# Shaping a minibinder against CheW

How does a small helical protein hold a surface that mixes greasy side chains with exposed backbone and a few polar groups? That is the problem posed by this site on the chemotaxis protein CheW from Motiliproteus. All structures and binding outcomes here are computed, not measured.

Target sequence: MHSAAAAERWISFNVGRETYAQPISAVKEVIPYTETVPVPGAPSCVDGILNVRGEVITVLCGAALFSPEDRGPEANWRIVILDTAHGHVGVSVDAVSEIVNLEREQIQPVEHGQNQELVVGTAPHGDQLLVLVDLHGYCERAGAEKSGVAAG

Starting binder, 67 residues: MTREERTTPQLLFALTRGDTEEVFRLGRIDPKGMEGFIQGLERFAEKNPDNSPDMRRVRAIIKRYRQ

The predicted pose of the binder on its target:
């Protein structure tokens, strides 16, 4: 991700009891959750595939990515659809809340980021702490992951 | 991450971007992952009878794999 240090708009969402935020620039739309068709052998982070108005998309499971133990009410579940180099990719979440403007100075970056982690930092918002994530980068890397034969 | 886990996400992303030849290339590398993927597509096609370009591609992939 690259920025000229300008404020960026983030969309906040919940998975379990935690509040996360994703830069809105990569978000195509948000739809109510609809049951996906699972793919045998897919990793737990893949919820399945879904037909959205004739377009076939892969949906990742936000609960598997962030907090496997708790879920919010299913009636509030949403799919956040990202625009990626691999087409549109959905991520299921427990709720979508609001758009937040964050200045770079508000962001506490991850000091010991693990390789390929989703979390890029935190920021205060009201009386909450937002966990800032890069779902777009995650999807880009997951779709471009090298096999063992790429060592050349 | 196991080899199967790496190939199965790549199969799904190749499908999503419409890259049918990459789907089959990946399927040759990981035949078990490909069988699971095709089983998923078969159930998906049963639930989605529409004839959109994407669904036609899904059905073409299934037909080519099963012959």

Each design is compared with the reference, meaning the best design so far. Swaps are always in the binder, and the target's residues are identified as such.

## Q10L and G36Y

Q: Can you tell whether Q10L with G36Y improves or worsens predicted binding?

A: It improves it. In helix 1, Q10 only grazes the target, whereas L10 rests against target G143 and E145. In helix 3, Y36 supplies a ring that covers target P40, which glycine hardly reaches. Added nonpolar contact plausibly helps, though neither swap is tested alone. Both enter the reference.

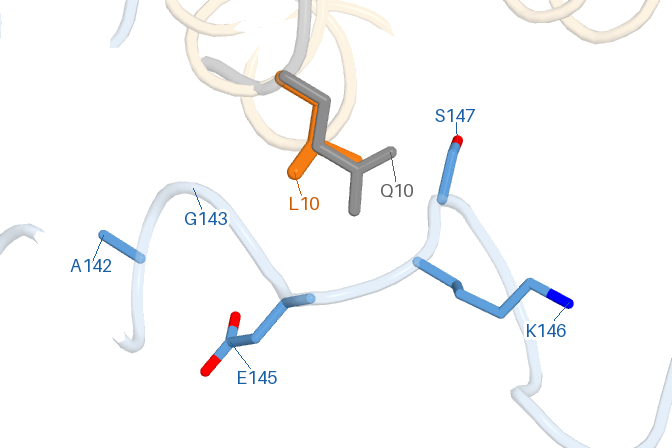
Q10L, with the old side chain gray, the new one orange, and target residues including G143 and E145 blue. These views use one predicted model apiece and draw its polar contacts as dashes; only those that persist from model to model count as bonds in the text.

## L41M and F44A

Q: Is L41M with F44A likely to strengthen binding?

A: No, it probably weakens it greatly. In helix 3, F44 covers target V37, I49, L50, N51 and V56, while L41 just brushes target I49. The variant has no reliable modelled placement, perhaps because alanine leaves that largely hydrophobic patch bare. The reference stays.

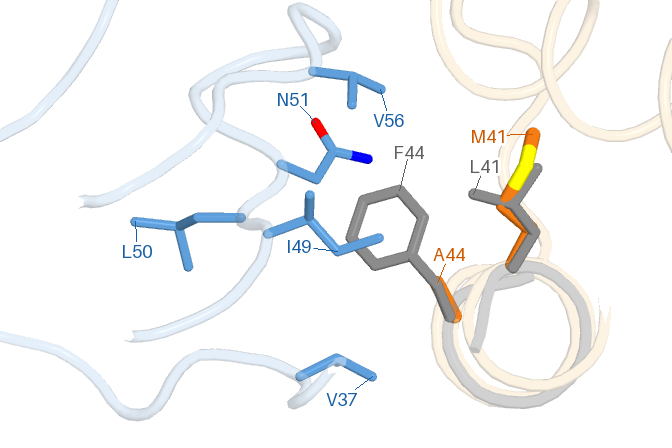
F44A and L41M laid onto the reference pose, near target V37, I49 and V56.

## Q39M and F44R

Q: Could Q39M with F44R cost the binder some of its grip?

A: Yes, the predicted grip loosens sharply, and no dependable bound arrangement emerges. Q39 in helix 3 scarcely meets target P40, so the likelier cause is arginine bringing a charge to the greasy patch under F44. Neither swap is kept.

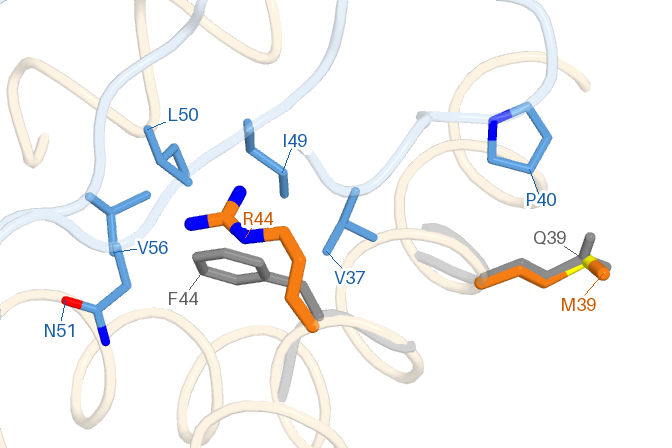
F44R and Q39M laid onto the reference pose, near target V37, P40 and I49.

## L41F, R43L and D54L

Q: Pick the word for this variant's predicted binding: stronger or weaker?

A: Much weaker, with no trustworthy placement. D54 in helix 4 lies against target E55 and V56 and hydrogen-bonds to the latter's backbone, which a leucine side chain cannot do. L41 and R43 make only glancing contacts, but their swaps may contribute too. All are dropped.

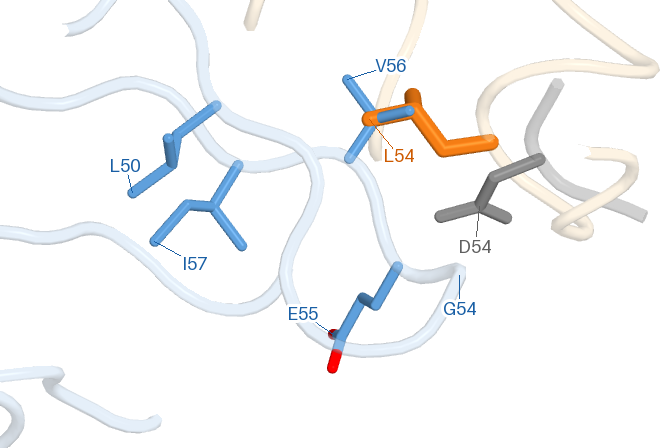
D54L laid onto the reference pose, near target E55 and V56.

## P9L, T16L and R56Q

Q: Do P9L, T16L and R56Q together improve or worsen modelled binding?

A: They improve it. In helix 1, T16 touches target I57 and hydrogen-bonds to the target H86 backbone; L16 instead lies along target H86, G87 and H88. L9 keeps proline's contact with target P43 and may suit a helix better. Position 56 has no lasting contact either way. R6 also gains hydrogen bonds to the backbone of target A142 and A144. Credit cannot be divided, and all three swaps join the reference.

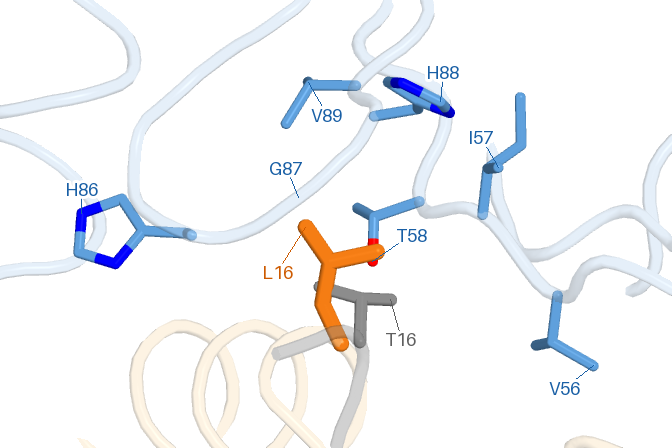
T16L beside target I57, H86, G87 and H88.

## R6E and F44L

Q: Is R6E with F44L likely to strengthen binding?

A: No, the predicted effect is about neutral. L44 keeps most of phenylalanine's patch, losing target N51, which suggests that a smaller hydrophobic group can serve. In helix 1, E6 trades arginine's backbone hydrogen bonds for a salt bridge to target K146. The effects might also offset each other. The reference is unchanged.

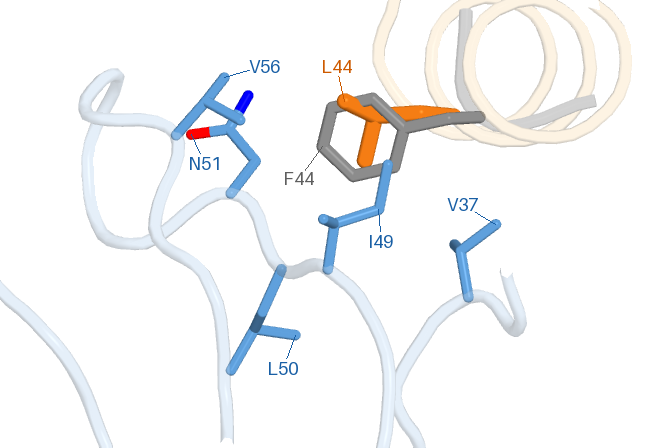
F44L beside target V37, I49, L50, N51 and V56.

## L16Y and L41A

Q: Could L16Y with L41A loosen the binder's hold?

A: Yes, the computed hold loosens greatly. Y16 reaches beyond leucine's footprint and hydrogen-bonds to target E55 and H88, but R17 loses hydrogen bonds to target H86 and G143. A41 gives up a faint touch on target I49. Tyrosine may displace its neighbour, or alanine may undermine the binder's own packing. Both are discarded.

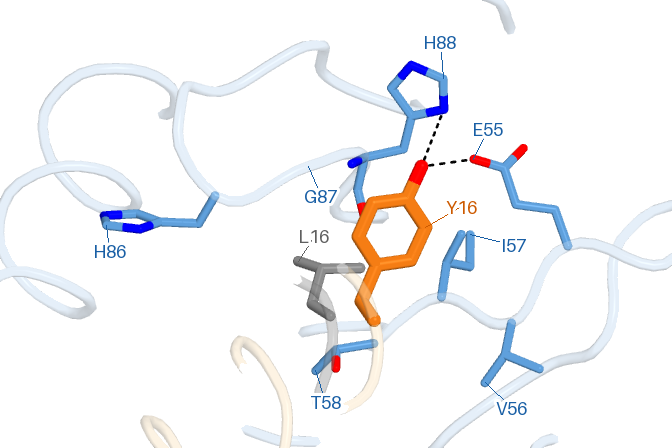
L16Y beside target E55, H86 and H88.

## E5N and F13M

Q: Stronger or weaker: which describes predicted binding with E5N and F13M?

A: Far weaker. In helix 1, M13 keeps the ring's contacts with target H86, V89 and G143 but misses target A142, and R6 loses its backbone bonds. N5 stays on target P43 and adds a hydrogen bond to the target G41 backbone. Flexible methionine may replace a flat ring poorly. The reference stands.

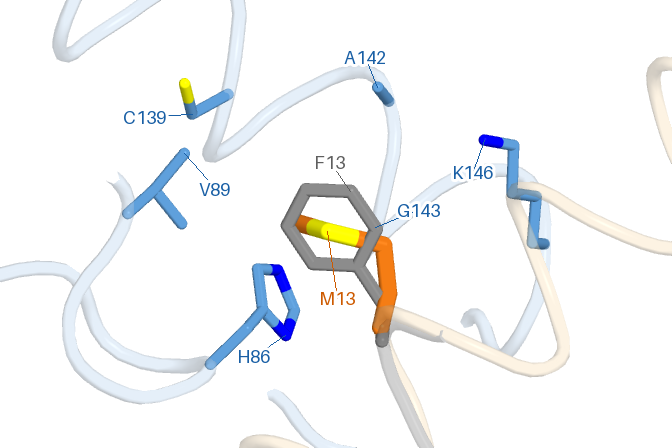
F13M beside target H86, V89, A142 and G143.

## L16N and N48Y

Q: Can you tell whether L16N with N48Y improves or worsens binding?

A: Neither; the prediction looks neutral. N16 replaces leucine's packing with hydrogen bonds to the backbone of target T58, H86 and H88, apparently a workable alternative. In a binder loop, Y48 still touches target N51 but loses asparagine's hydrogen bond to it. Neither swap is adopted.

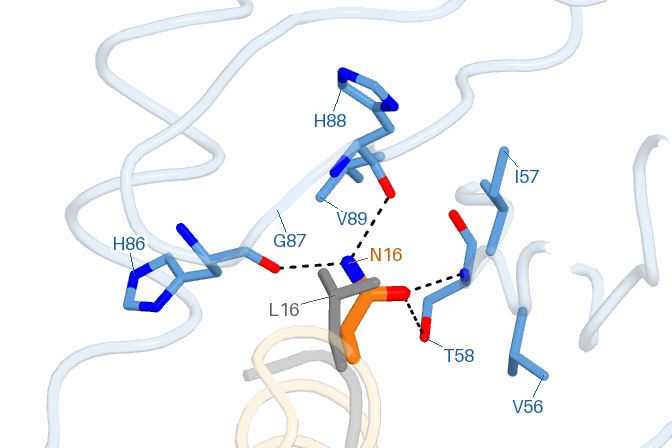
L16N beside target T58, H86 and H88.

## L16K, L26F and F37V

Q: Are L16K, L26F and F37V likely to strengthen binding?

A: No, they are expected to weaken it severely. K16 forms a salt bridge with target E55 but abandons leucine's contacts with target H86 and H88. F26 in helix 2 meets target E145 more fully, and the smaller V37 in helix 3 still touches target V39. These contacts do not clearly explain the loss. None is retained.

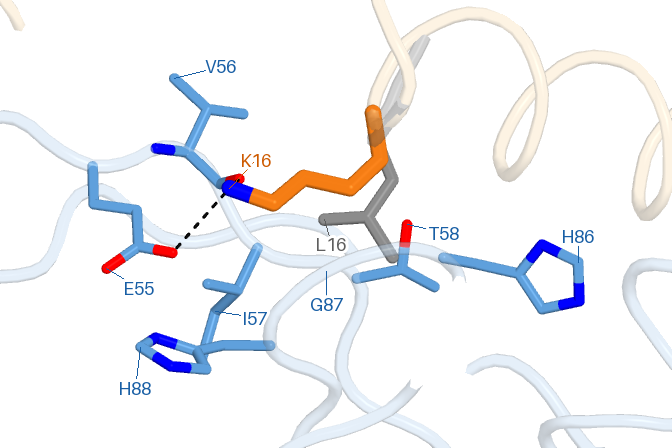
L16K beside target E55, V56 and G87.

## L10N, F13M and R25L

Q: Could L10N, F13M and R25L cost the binder some grip?

A: Yes, the modelled grip loosens. N10 only skims target E145, where leucine sat, and L25 in helix 2 cannot keep arginine's salt bridge to that glutamate. M13 loses target V89 and A142. Any of these losses could matter, and the reference remains.

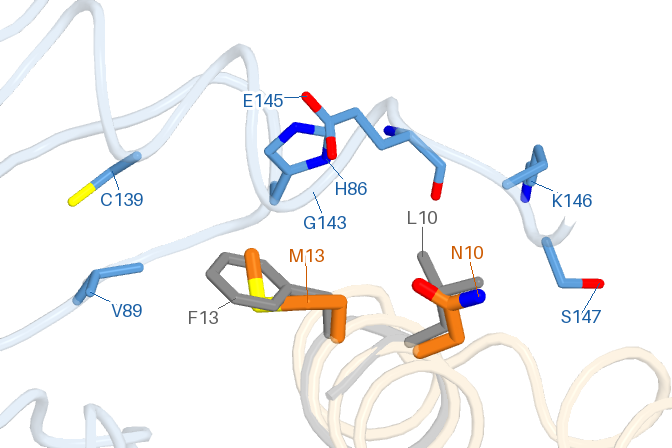
F13M and L10N beside target H86, V89 and E145.

## M1F, L9F and F37W

Q: Pick the word for computed binding with M1F, L9F and F37W: stronger or weaker?

A: Weaker. F1, at the binder's tip, and F9 both keep target P43 and add target C45, with F9 also reaching target V46 and A142. However, W37 nearly leaves target V39, F13 loses target A142, and R6 loses its backbone bonds. Extra bulk may disturb the existing fit. The swaps are dropped.

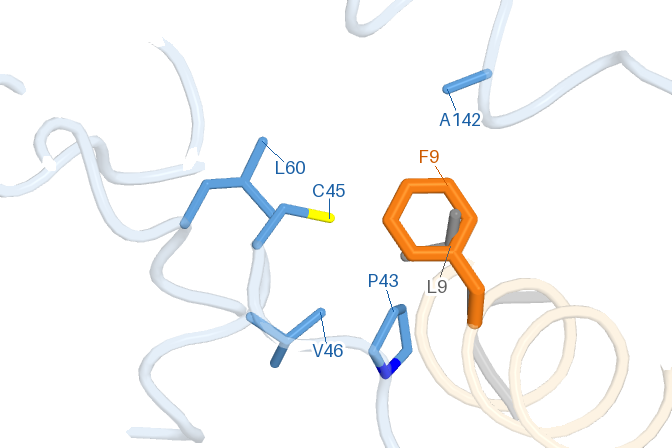
L9F beside target P43, C45, V46 and A142.

## E5D, L9V and L10S

Q: Do E5D, L9V and L10S improve or worsen predicted binding?

A: They worsen it. The shorter D5 and V9 still meet target P43, while S10 exchanges packing against target E145 for a hydrogen bond to its backbone. R6's backbone bonds disappear. Reduced nonpolar surface on helix 1 is a possible cause. The reference holds.

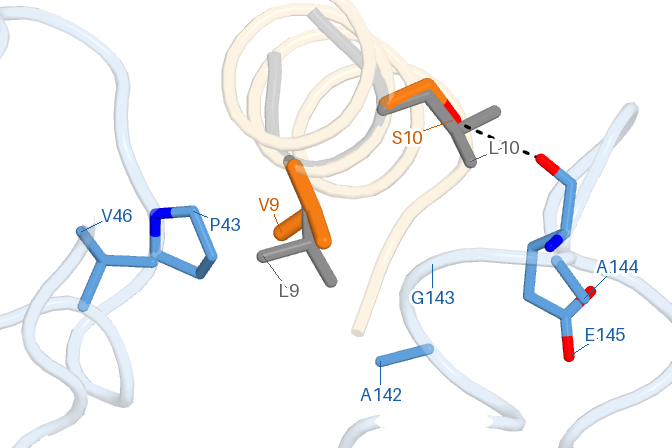
L9V and L10S beside target P43 and E145.

## F13S, Y36I and V58S

Q: Are F13S, Y36I and V58S likely to strengthen binding?

A: No, predicted binding weakens greatly. S13 holds none of phenylalanine's contacts, and the binder shifts on the target. I36 still meets target P40, while S58 in helix 4 loses a slight touch on target V56. Removing the F13 ring seems the likeliest cause. Nothing carries forward.

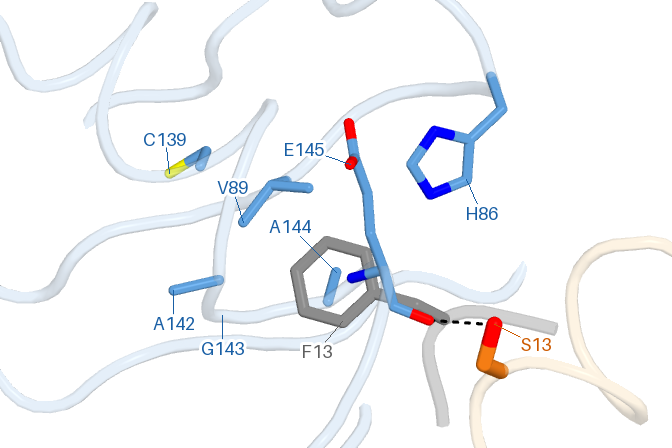
F13S beside target H86, V89, A142 and G143.

## R17M and M55L

Q: Could R17M with M55L cost some grip on the target?

A: Yes, the predicted grip slackens. R17 in helix 1 hydrogen-bonds to target H86 and the target G143 backbone, whereas methionine merely leans on the histidine. Position 55 in helix 4 stays marginal. The missing bonds may explain the result, along with R25's lost salt bridge. Neither swap is kept.

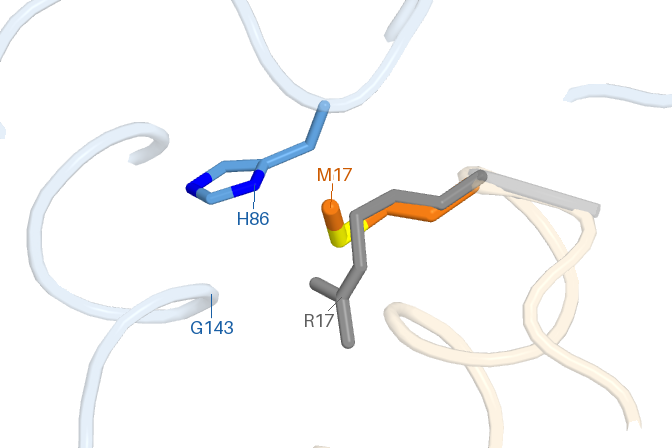
R17M beside target H86 and G143.

## L41F and V58I

Q: Is modelled binding stronger or weaker with L41F and V58I?

A: Weaker. Both larger side chains firm up faint contacts, F41 with target I49 and I58 with target V56. Yet L16 moves off target H86, G87 and H88 toward target V56 and T58, so filling one area may unseat another. The reference stays.

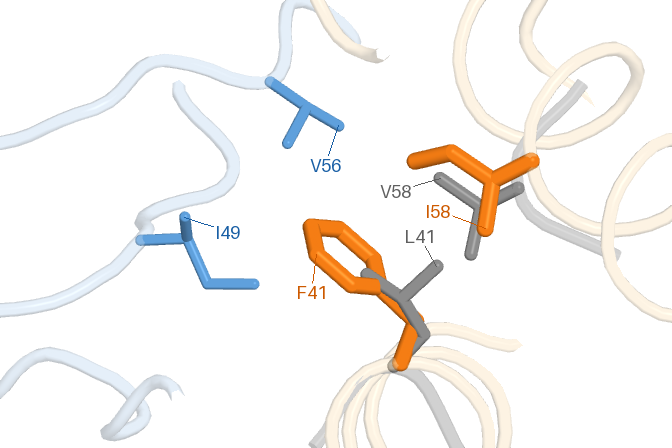
L41F and V58I beside target I49 and V56.

## R6H, L10M and R17Y

Q: Can you tell whether R6H, L10M and R17Y improve or worsen computed binding?

A: They worsen it greatly. Both arginines' hydrogen bonds vanish, leaving H6 against target E145 and Y17 against target H86. M10 moves from target E145 to K146. The rings probably cannot match arginine's flexible reach to backbone oxygens. All are discarded.

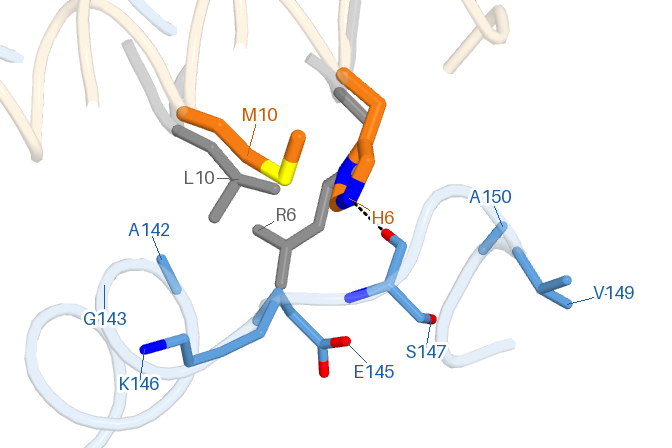
R6H and L10M beside target A142, E145 and K146.

## E5F, K47N and D54F

Q: Are E5F, K47N and D54F likely to strengthen binding?

A: No, they are predicted to weaken it drastically, leaving no credible bound arrangement. In the reference, E5 touches target P43, K47 in helix 3 touches target V37, and D54 bonds to the target V56 backbone. Losing that bond is a plausible cause, as with D54L. The reference is unchanged.

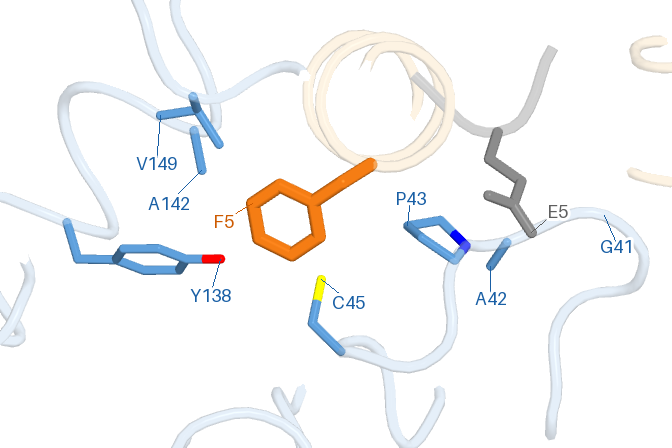
E5F laid onto the reference pose, near target G41, A42 and P43.

## What this target wants

The best design carries P9L, Q10L, T16L, G36Y and R56Q, and its predicted binding is far better than the starting binder's.

Final sequence: MTREERTTLLLLFALLRGDTEEVFRLGRIDPKGMEYFIQGLERFAEKNPDNSPDMQRVRAIIKRYRQ

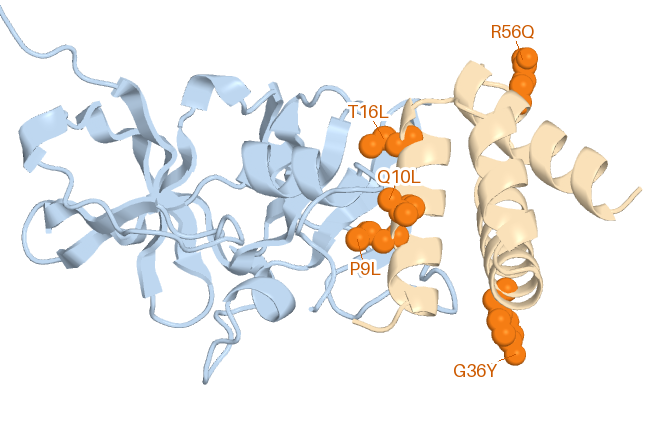
The final complex, with the target pale blue, the binder pale orange, and side chains that differ from the start as orange spheres.

Because swaps always come in groups, advice on single positions is inferred. The predictions favor two hydrophobic anchors: phenylalanine at binder position 13, against target H86, V89, A142 and G143, and phenylalanine or leucine at 44, over target V37, I49, L50 and V56. Around them, they favor leucines at binder positions 9 and 10 and tyrosine at 36. Position 16 accepts leucine or asparagine, while designs with the longer tyrosine or lysine fare badly.

They also favor polar side chains that reach the target's backbone, especially the binder's R17 and D54. R6 does similar work, although a design with glutamate there holds level.

The predictions argue against tiny or charged anchors, methionine at 13, and greasy replacements for R17 or D54. Every design that alters the binder's L41 or F37 also loses ground. Added contacts are a poor guide when they displace those already in place.